The target is a PepSY domain-containing protein from Moraxella, possibly a single domain of it. Its binding site is mostly helical, bordered by loops and a short stretch of strand.

Target sequence: MFSLLGAPAWANTTTDDVDSLLQAYDRAEFTQTRTKAIRKLQERGHQVHSIELQTHHGEPAFVNHTSKNGVRYTVTLTYPNLKIVQERRAN

The starting design is a 68-residue minibinder: SDAEKRERFESFVRFLRKQIRKSGLSAEEYFRQPKIMRVARRVAVQAVGLPPDASDEEVRELYLRALQ

Modelled complex:
């Protein structure tokens, strides 16, 4: 069964999140905004090891894995306004 | 810079890999969706210098290689 038909209902619940992430990738400013996110975290003392666009409460957000003063963090910034909405120690 | 563009492209490819896996579609089927093709073309043009008038087949081949 290679059909595009019959997707489960739970698969459909992620469609709006996918659309919002596609719209973010489609914006002309995406690369610049991604760079600004990294710089904002660097200015706060973080070394940014990875940055991925994900959803946070249904909105696009950059999720960053960082270190600061030898401690690892997960830092989430909203897209495109780059508000820090989560900053927590990782294992 | 070229490094930033490459990283943008790789980030988008990782995103697509996750979405294709979740969709249950083959990569070929996934790229038949016009919304996906439109965004994929734009990212490739901007990030890796694909000609904007590349055929849909050329866009698919680029991403199928990247997704391997």

All structures here are models, and each mutation's effect on binding is computed, not measured. Every mutant is made from the running best and compared with it.

## Mutant 1: R42H

Problem. Arg42, in the binder's third helix, rests against target Asp26 and forms a salt bridge with it. What does R42H do?

Solution. Predicted affinity falls sharply, and the binder cannot be placed reliably. A rigid, mostly neutral histidine may be an awkward partner for the carboxylate.

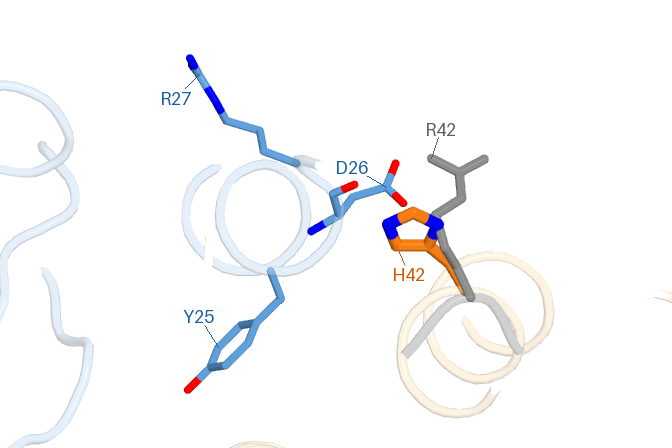
R42H overlaid on the earlier pose, with the old side chain gray, the new one orange, and target Tyr25, Asp26 and Arg27 blue. These views use one predicted model apiece and draw its polar contacts as dashes; the text follows the consensus of the predictions, so the two can differ.

## Mutant 2: F12S

Problem. Phe12, in the binder's first helix, lies against target Tyr25. How does F12S fare?

Solution. It is a far poorer predicted binder, with no dependable bound arrangement. Small, polar serine probably cannot replace the ring's nonpolar contact.

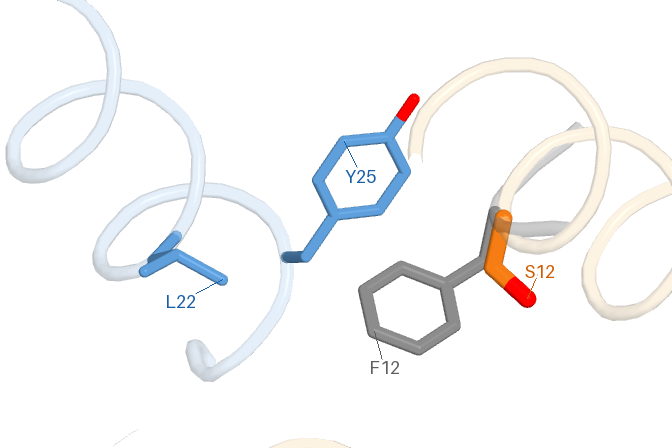
F12S overlaid on the earlier pose, beside target Leu22 and Tyr25.

## Mutant 3: R42S

Problem. R42S exchanges the binder arginine that pairs with target Asp26 for serine. What follows?

Solution. Predicted affinity rises greatly, and this becomes the running best. Ser42 hydrogen-bonds to Asp26. Binder Gln46 gains a hydrogen bond to that aspartate's backbone and binder Glu4 meets target Thr35, while binder Val39 loses touch with Asp26. A small polar side chain may allow a closer fit than arginine or histidine does.

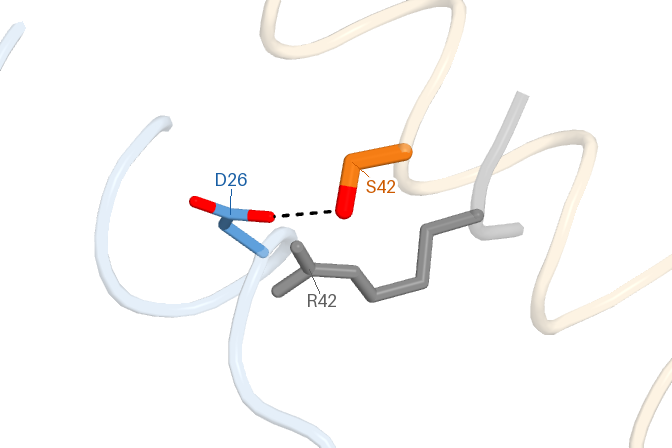
R42S beside target Asp26.

## Mutant 4: F15L

Problem. Phe15, in the binder's first helix, nestles against target Leu21, Leu22 and Tyr25. How does F15L compare?

Solution. The predicted loss is large. Leu15 keeps Leu21 and Tyr25 but misses Leu22, and new contacts elsewhere, including binder Phe12 with target Leu22, do not compensate. This hydrophobic patch seems to need the broader ring.

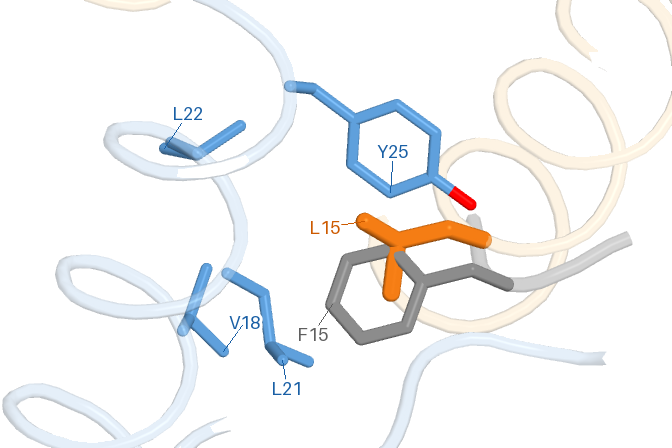
F15L among target Val18, Leu21, Leu22 and Tyr25.

## Mutant 5: Y30F

Problem. Tyr30, in the binder's second helix, has no lasting target contact. Does removing its hydroxyl with Y30F matter?

Solution. Predicted affinity is about the same, so Tyr30 stays. Phe30 also stands clear of the target, suggesting that the hydroxyl contributes little. Binder Arg8 loses a hydrogen bond to the backbone of target Arg27 at no evident cost.

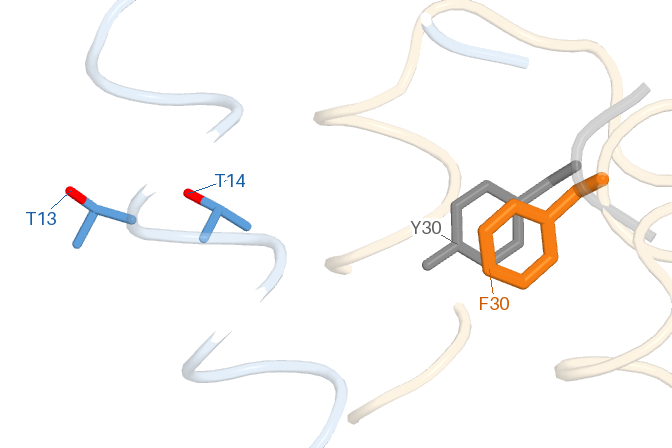
Y30F with target Thr13 and Thr14.

## Mutant 6: L25N

Problem. Leu25 sits in a binder loop without consistently touching the target. What comes of L25N?

Solution. Predicted binding is essentially unchanged, and the mutation is not kept. Asn25 just grazes target Thr13, probably too lightly to matter.

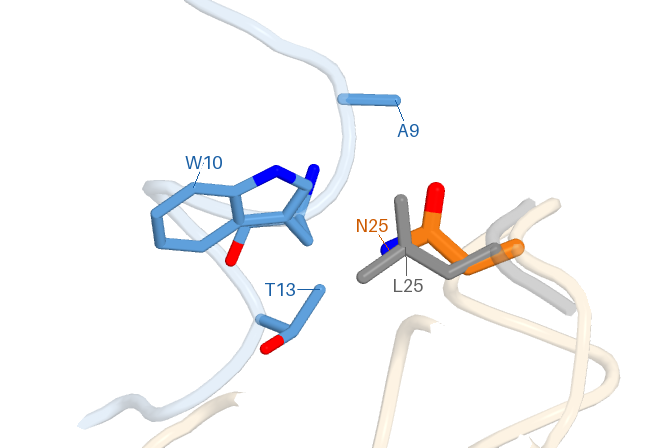
L25N near target Ala9, Trp10 and Thr13.

## Mutant 7: K18R

Problem. Lys18, in the binder's first helix, has no regular partner on the target. What happens with K18R, which keeps the charge?

Solution. Predicted affinity is higher, and K18R joins R42S in the running best. Arg18 only brushes target Leu53, so the contacts do not really explain the gain.

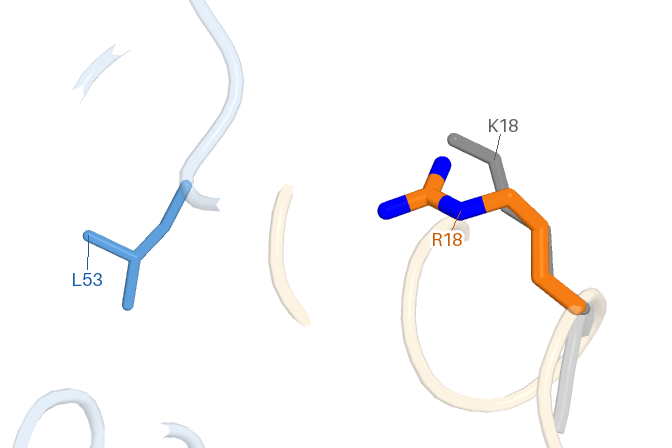
K18R near target Leu53.

## Mutant 8: Q46H

Problem. Gln46, in the binder's third helix, hydrogen-bonds to the backbone of target Asp26. What is the effect of Q46H?

Solution. It is computed to be strongly unfavorable. His46 makes no persistent contact, and binder Val43 parts from target Tyr25. The ring probably cannot place a hydrogen-bonding group where flexible glutamine does.

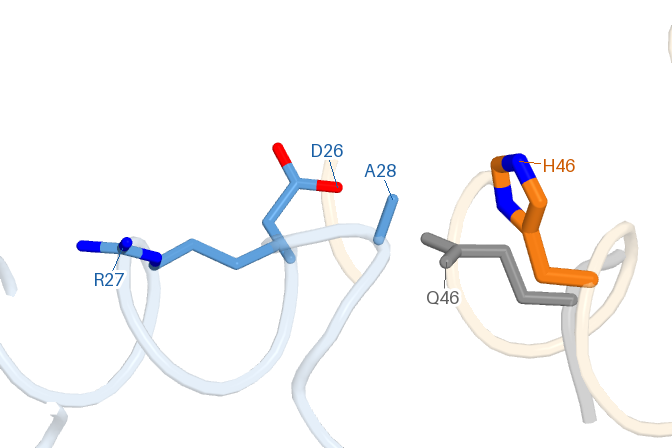
Q46H beside target Asp26, Arg27 and Ala28.

## Mutant 9: L25Q

Problem. In the running best, the binder's loop residue Leu25 now skims target Trp10 and Thr13. How does L25Q fare?

Solution. Predicted affinity falls, and Gln25 holds neither contact. Their loss may contribute, but they are faint, and polar asparagine is tolerated here in mutant 6, so the cause is uncertain.

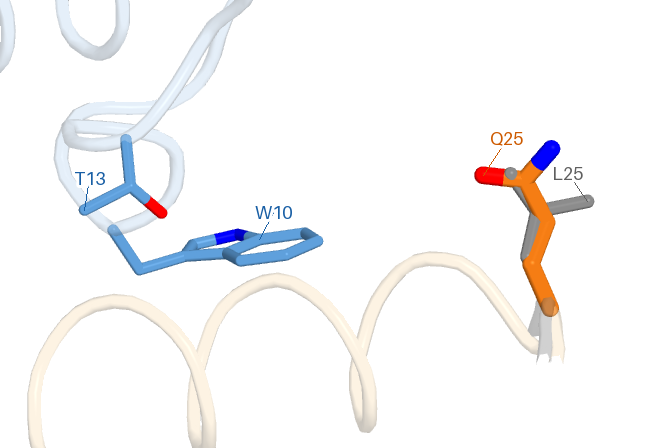
L25Q near target Trp10 and Thr13.

## Mutant 10: R18Y

Problem. Binder Arg18 lightly touches target Leu53. What does the aromatic ring of R18Y bring?

Solution. The mutant is a poorer predicted binder. Tyr18 lies against target Trp10 and Ala11 and hydrogen-bonds to their backbones, and binder Lys22 bonds to the backbone of target Thr13. However, binder Lys35 no longer packs against target Asp19. That change, or the lost positive charge, may outweigh the added contacts.

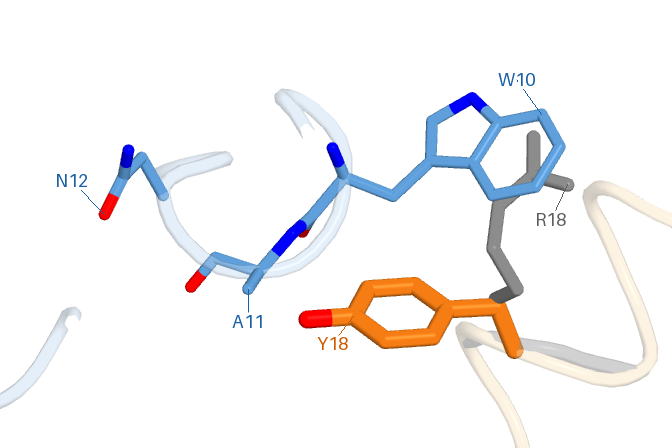
R18Y with target Trp10, Ala11 and Asn12, the old binder overlaid on the new pose.

## Mutant 11: Q33N

Problem. Gln33, in a binder loop, leans on target Trp10 and hydrogen-bonds to target Thr13. What does shortening it with Q33N do?

Solution. Predicted affinity holds roughly level, and Gln33 stays. Asn33 keeps both interactions, so either amide appears to reach. Binder Leu25 and Tyr30 add contacts with target Ala9 and Thr13, respectively, without clear benefit.

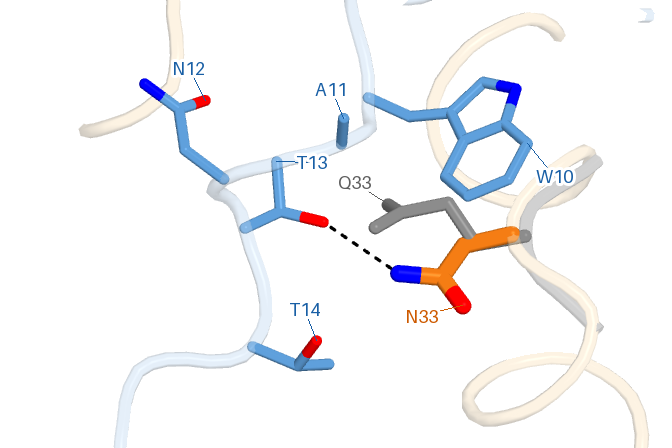
Q33N beside the target stretch from Trp10 to Thr14.

## Mutant 12: A3K

Problem. Ala3, early in the binder's first helix, makes no stable target contact. Does A3K change anything?

Solution. Predicted affinity drops steeply, and the binder's position becomes uncertain. The contacts offer no explanation.

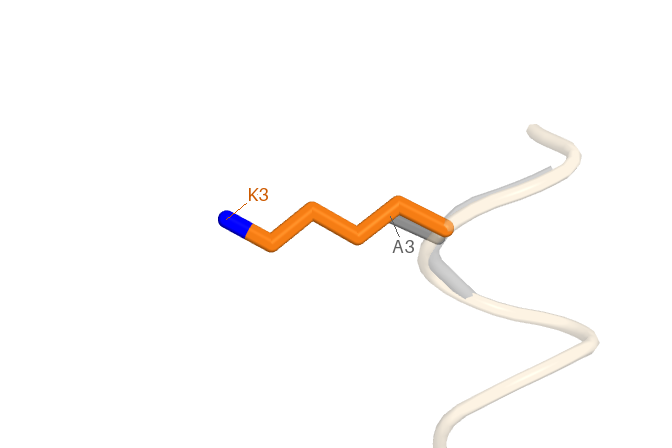
A3K overlaid on the earlier pose, with no target residue close enough to draw.

## Mutant 13: I36T

Problem. Ile36, in the binder's third helix, presses against target Leu22. How does I36T compare?

Solution. Predicted affinity is much lower. Thr36 loses the contact, and binder Gln46 loses its hydrogen bond to the backbone of target Asp26. Threonine is branched like isoleucine, but is probably too short and polar to cover the leucine.

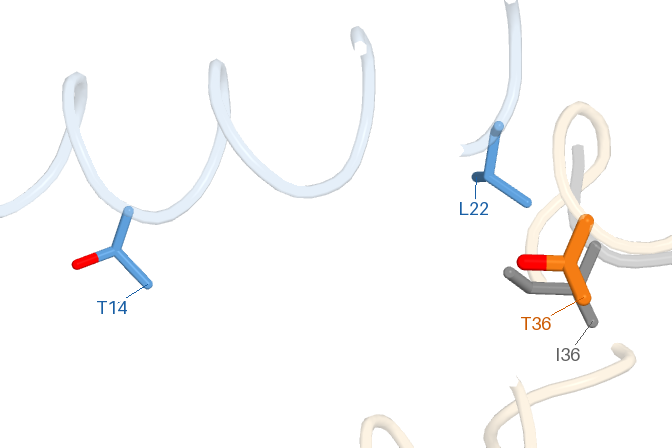
I36T with target Thr14 and Leu22.

## Mutant 14: F12N

Problem. Binder Phe12 now touches both Leu22 and Tyr25 of the target. What results from F12N?

Solution. There is a large predicted loss, and no trustworthy placement emerges. Together with F12S, this suggests that the position needs nonpolar bulk.

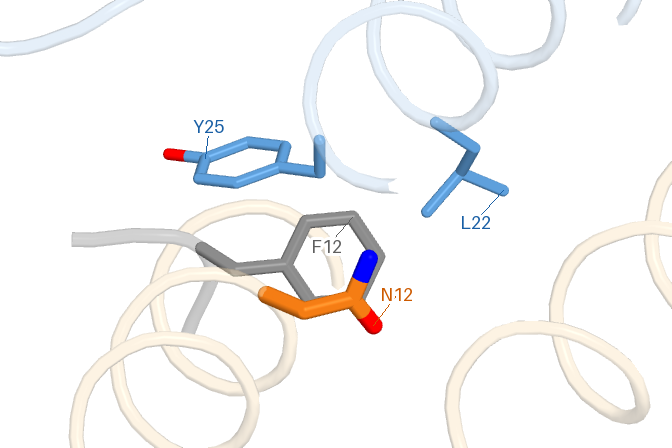
F12N beside target Leu22 and Tyr25.

## Mutant 15: Q46N

Problem. Q46N shortens the binder glutamine that bonds to the backbone of target Asp26, keeping its amide. What is the outcome?

Solution. Predicted affinity falls a long way. Asn46 has no sustained target contact. As with histidine, the likely issue is geometry: a polar group has to reach its partner.

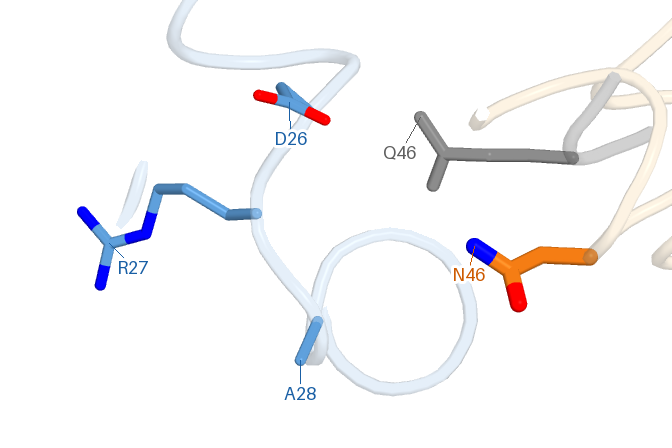
Q46N beside target Asp26, Arg27 and Ala28.

## Mutant 16: K35N

Problem. Lys35, in the binder's third helix, forms a salt bridge with target Asp19, lies along Asp19 and Leu22, and hydrogen-bonds to target Thr14. How does K35N fare?

Solution. The mutation is computed to be highly unfavorable, leaving the bound arrangement in doubt. Asparagine presumably lacks both the charge to pair with Asp19 and the length to cover Leu22.

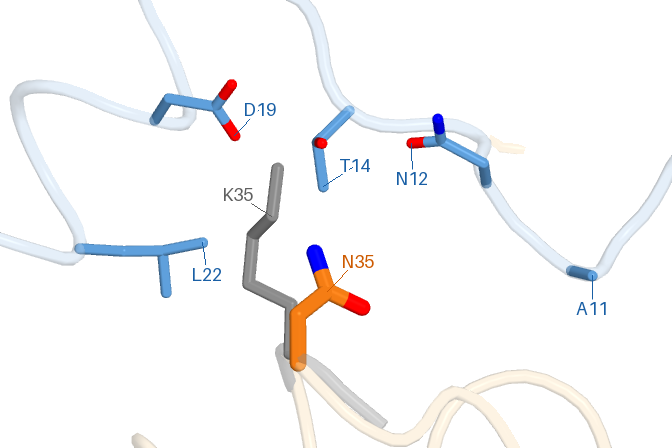
K35N overlaid on the earlier pose, near target Thr14, Asp19 and Leu22.

## Mutant 17: V39I

Problem. Val39, in the binder's third helix, sits against target Leu22. What does the extra carbon of V39I do?

Solution. Predicted affinity barely moves, so Val39 remains. Ile39 keeps Leu22 and adds target Asp26, and binder Arg8 bonds to target Thr31, but binder Lys35 loses its packing against target Asp19 and Leu22. These changes may cancel.

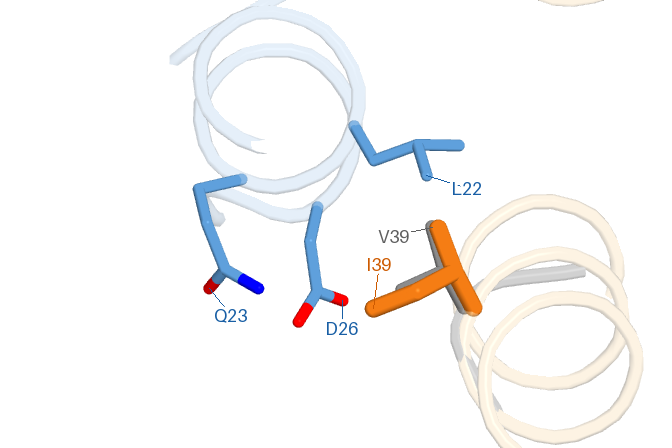
V39I with target Leu22, Gln23 and Asp26.

## Mutant 18: V43Q

Problem. Val43, in the binder's third helix, contacts target Tyr25. What follows from V43Q?

Solution. This is a much poorer predicted binder. Gln43 still touches Tyr25 and bonds to its backbone, but the binder shifts. Its Arg18 gains a salt bridge with target Glu52, among other new contacts, while its Glu4, Arg8 and Ser11 lose hydrogen bonds to target Thr35, Arg27 and Tyr25, respectively. The longer side chain likely pushes the interface out of register.

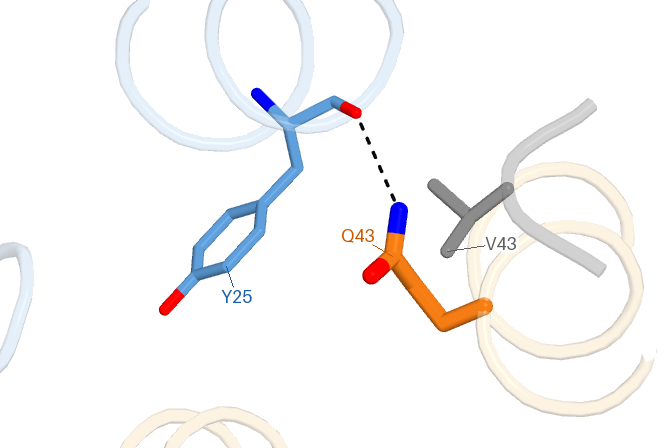
V43Q beside target Tyr25.

## Mutant 19: R8A

Problem. Arg8, in the binder's first helix, hydrogen-bonds to the backbones of target Tyr25 and Arg27 and rests on target Phe30. What does R8A do?

Solution. It brings a predicted gain and becomes the running best. Ala8 tucks against target Thr31 and Arg34. The arginine's contacts disappear, as do the hydrogen bonds from binder Glu4 to target Thr35 and binder Ser11 to target Tyr25, and binder Lys35's packing against target Asp19. A compact fit, with less positive charge near Arg34, may more than repay these losses.

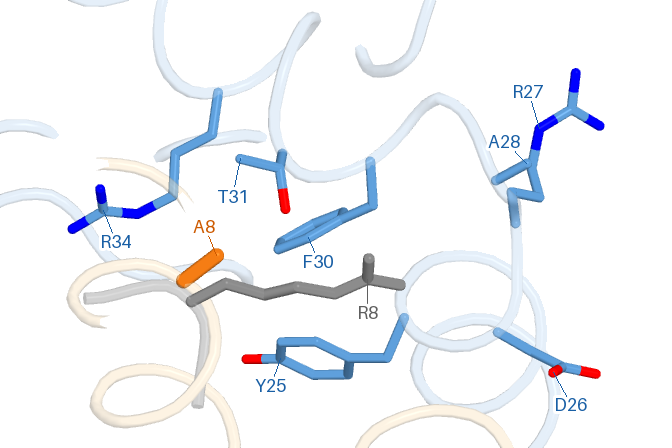
R8A near target Tyr25, Arg27, Phe30, Thr31 and Arg34.

## The best design

The overall best carries R42S, K18R and R8A. Its predicted affinity is far higher than that of the start, and its interface is modelled with confidence.

Final sequence: SDAEKREAFESFVRFLRRQIRKSGLSAEEYFRQPKIMRVARSVAVQAVGLPPDASDEEVRELYLRALQ

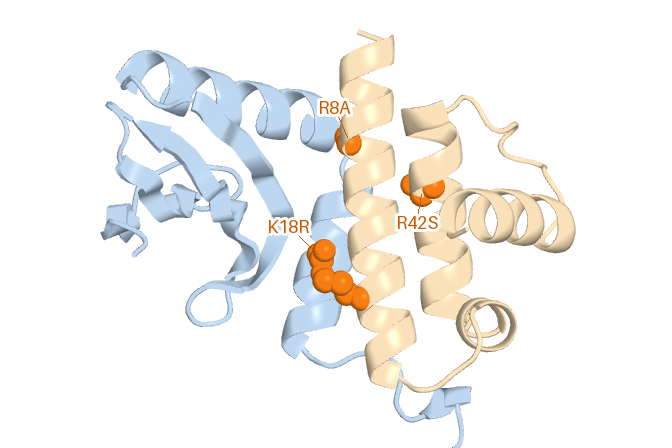
The final complex, with the target pale blue, the binder pale orange, and side chains that differ from the start as orange spheres.

## What this target wants from a binder

The predictions favor a hydrophobic center over target Leu21, Leu22 and Tyr25. On the binder, that means aromatic rings at 12 and 15, isoleucine at 36, valine or isoleucine at 39, and a compact valine at 43.

Around that center, they favor polar side chains of suitable charge and length. Binder Lys35 pairs with target Asp19, and either amide at binder position 33 suits target Trp10. Binder Gln46 appears to supply needed reach, although in the final model it rests on target Ala28 instead of bonding to Asp26. Binder Glu4 and Arg14 form salt bridges with target Arg39 and Glu52, respectively, but no mutant tests them. Small residues are favored at binder positions 8 and 42, facing target Arg34 and Asp26, and arginine is preferred at 18 for unclear reasons.

The predictions disfavor smaller or polar residues in the hydrophobic center, asparagine at binder position 35 or 46, histidine at 42 or 46, lysine at 3 and glutamine at 25. They also disfavor tyrosine at 18 and glutamine at 43, which add hydrogen bonds while disturbing contacts elsewhere.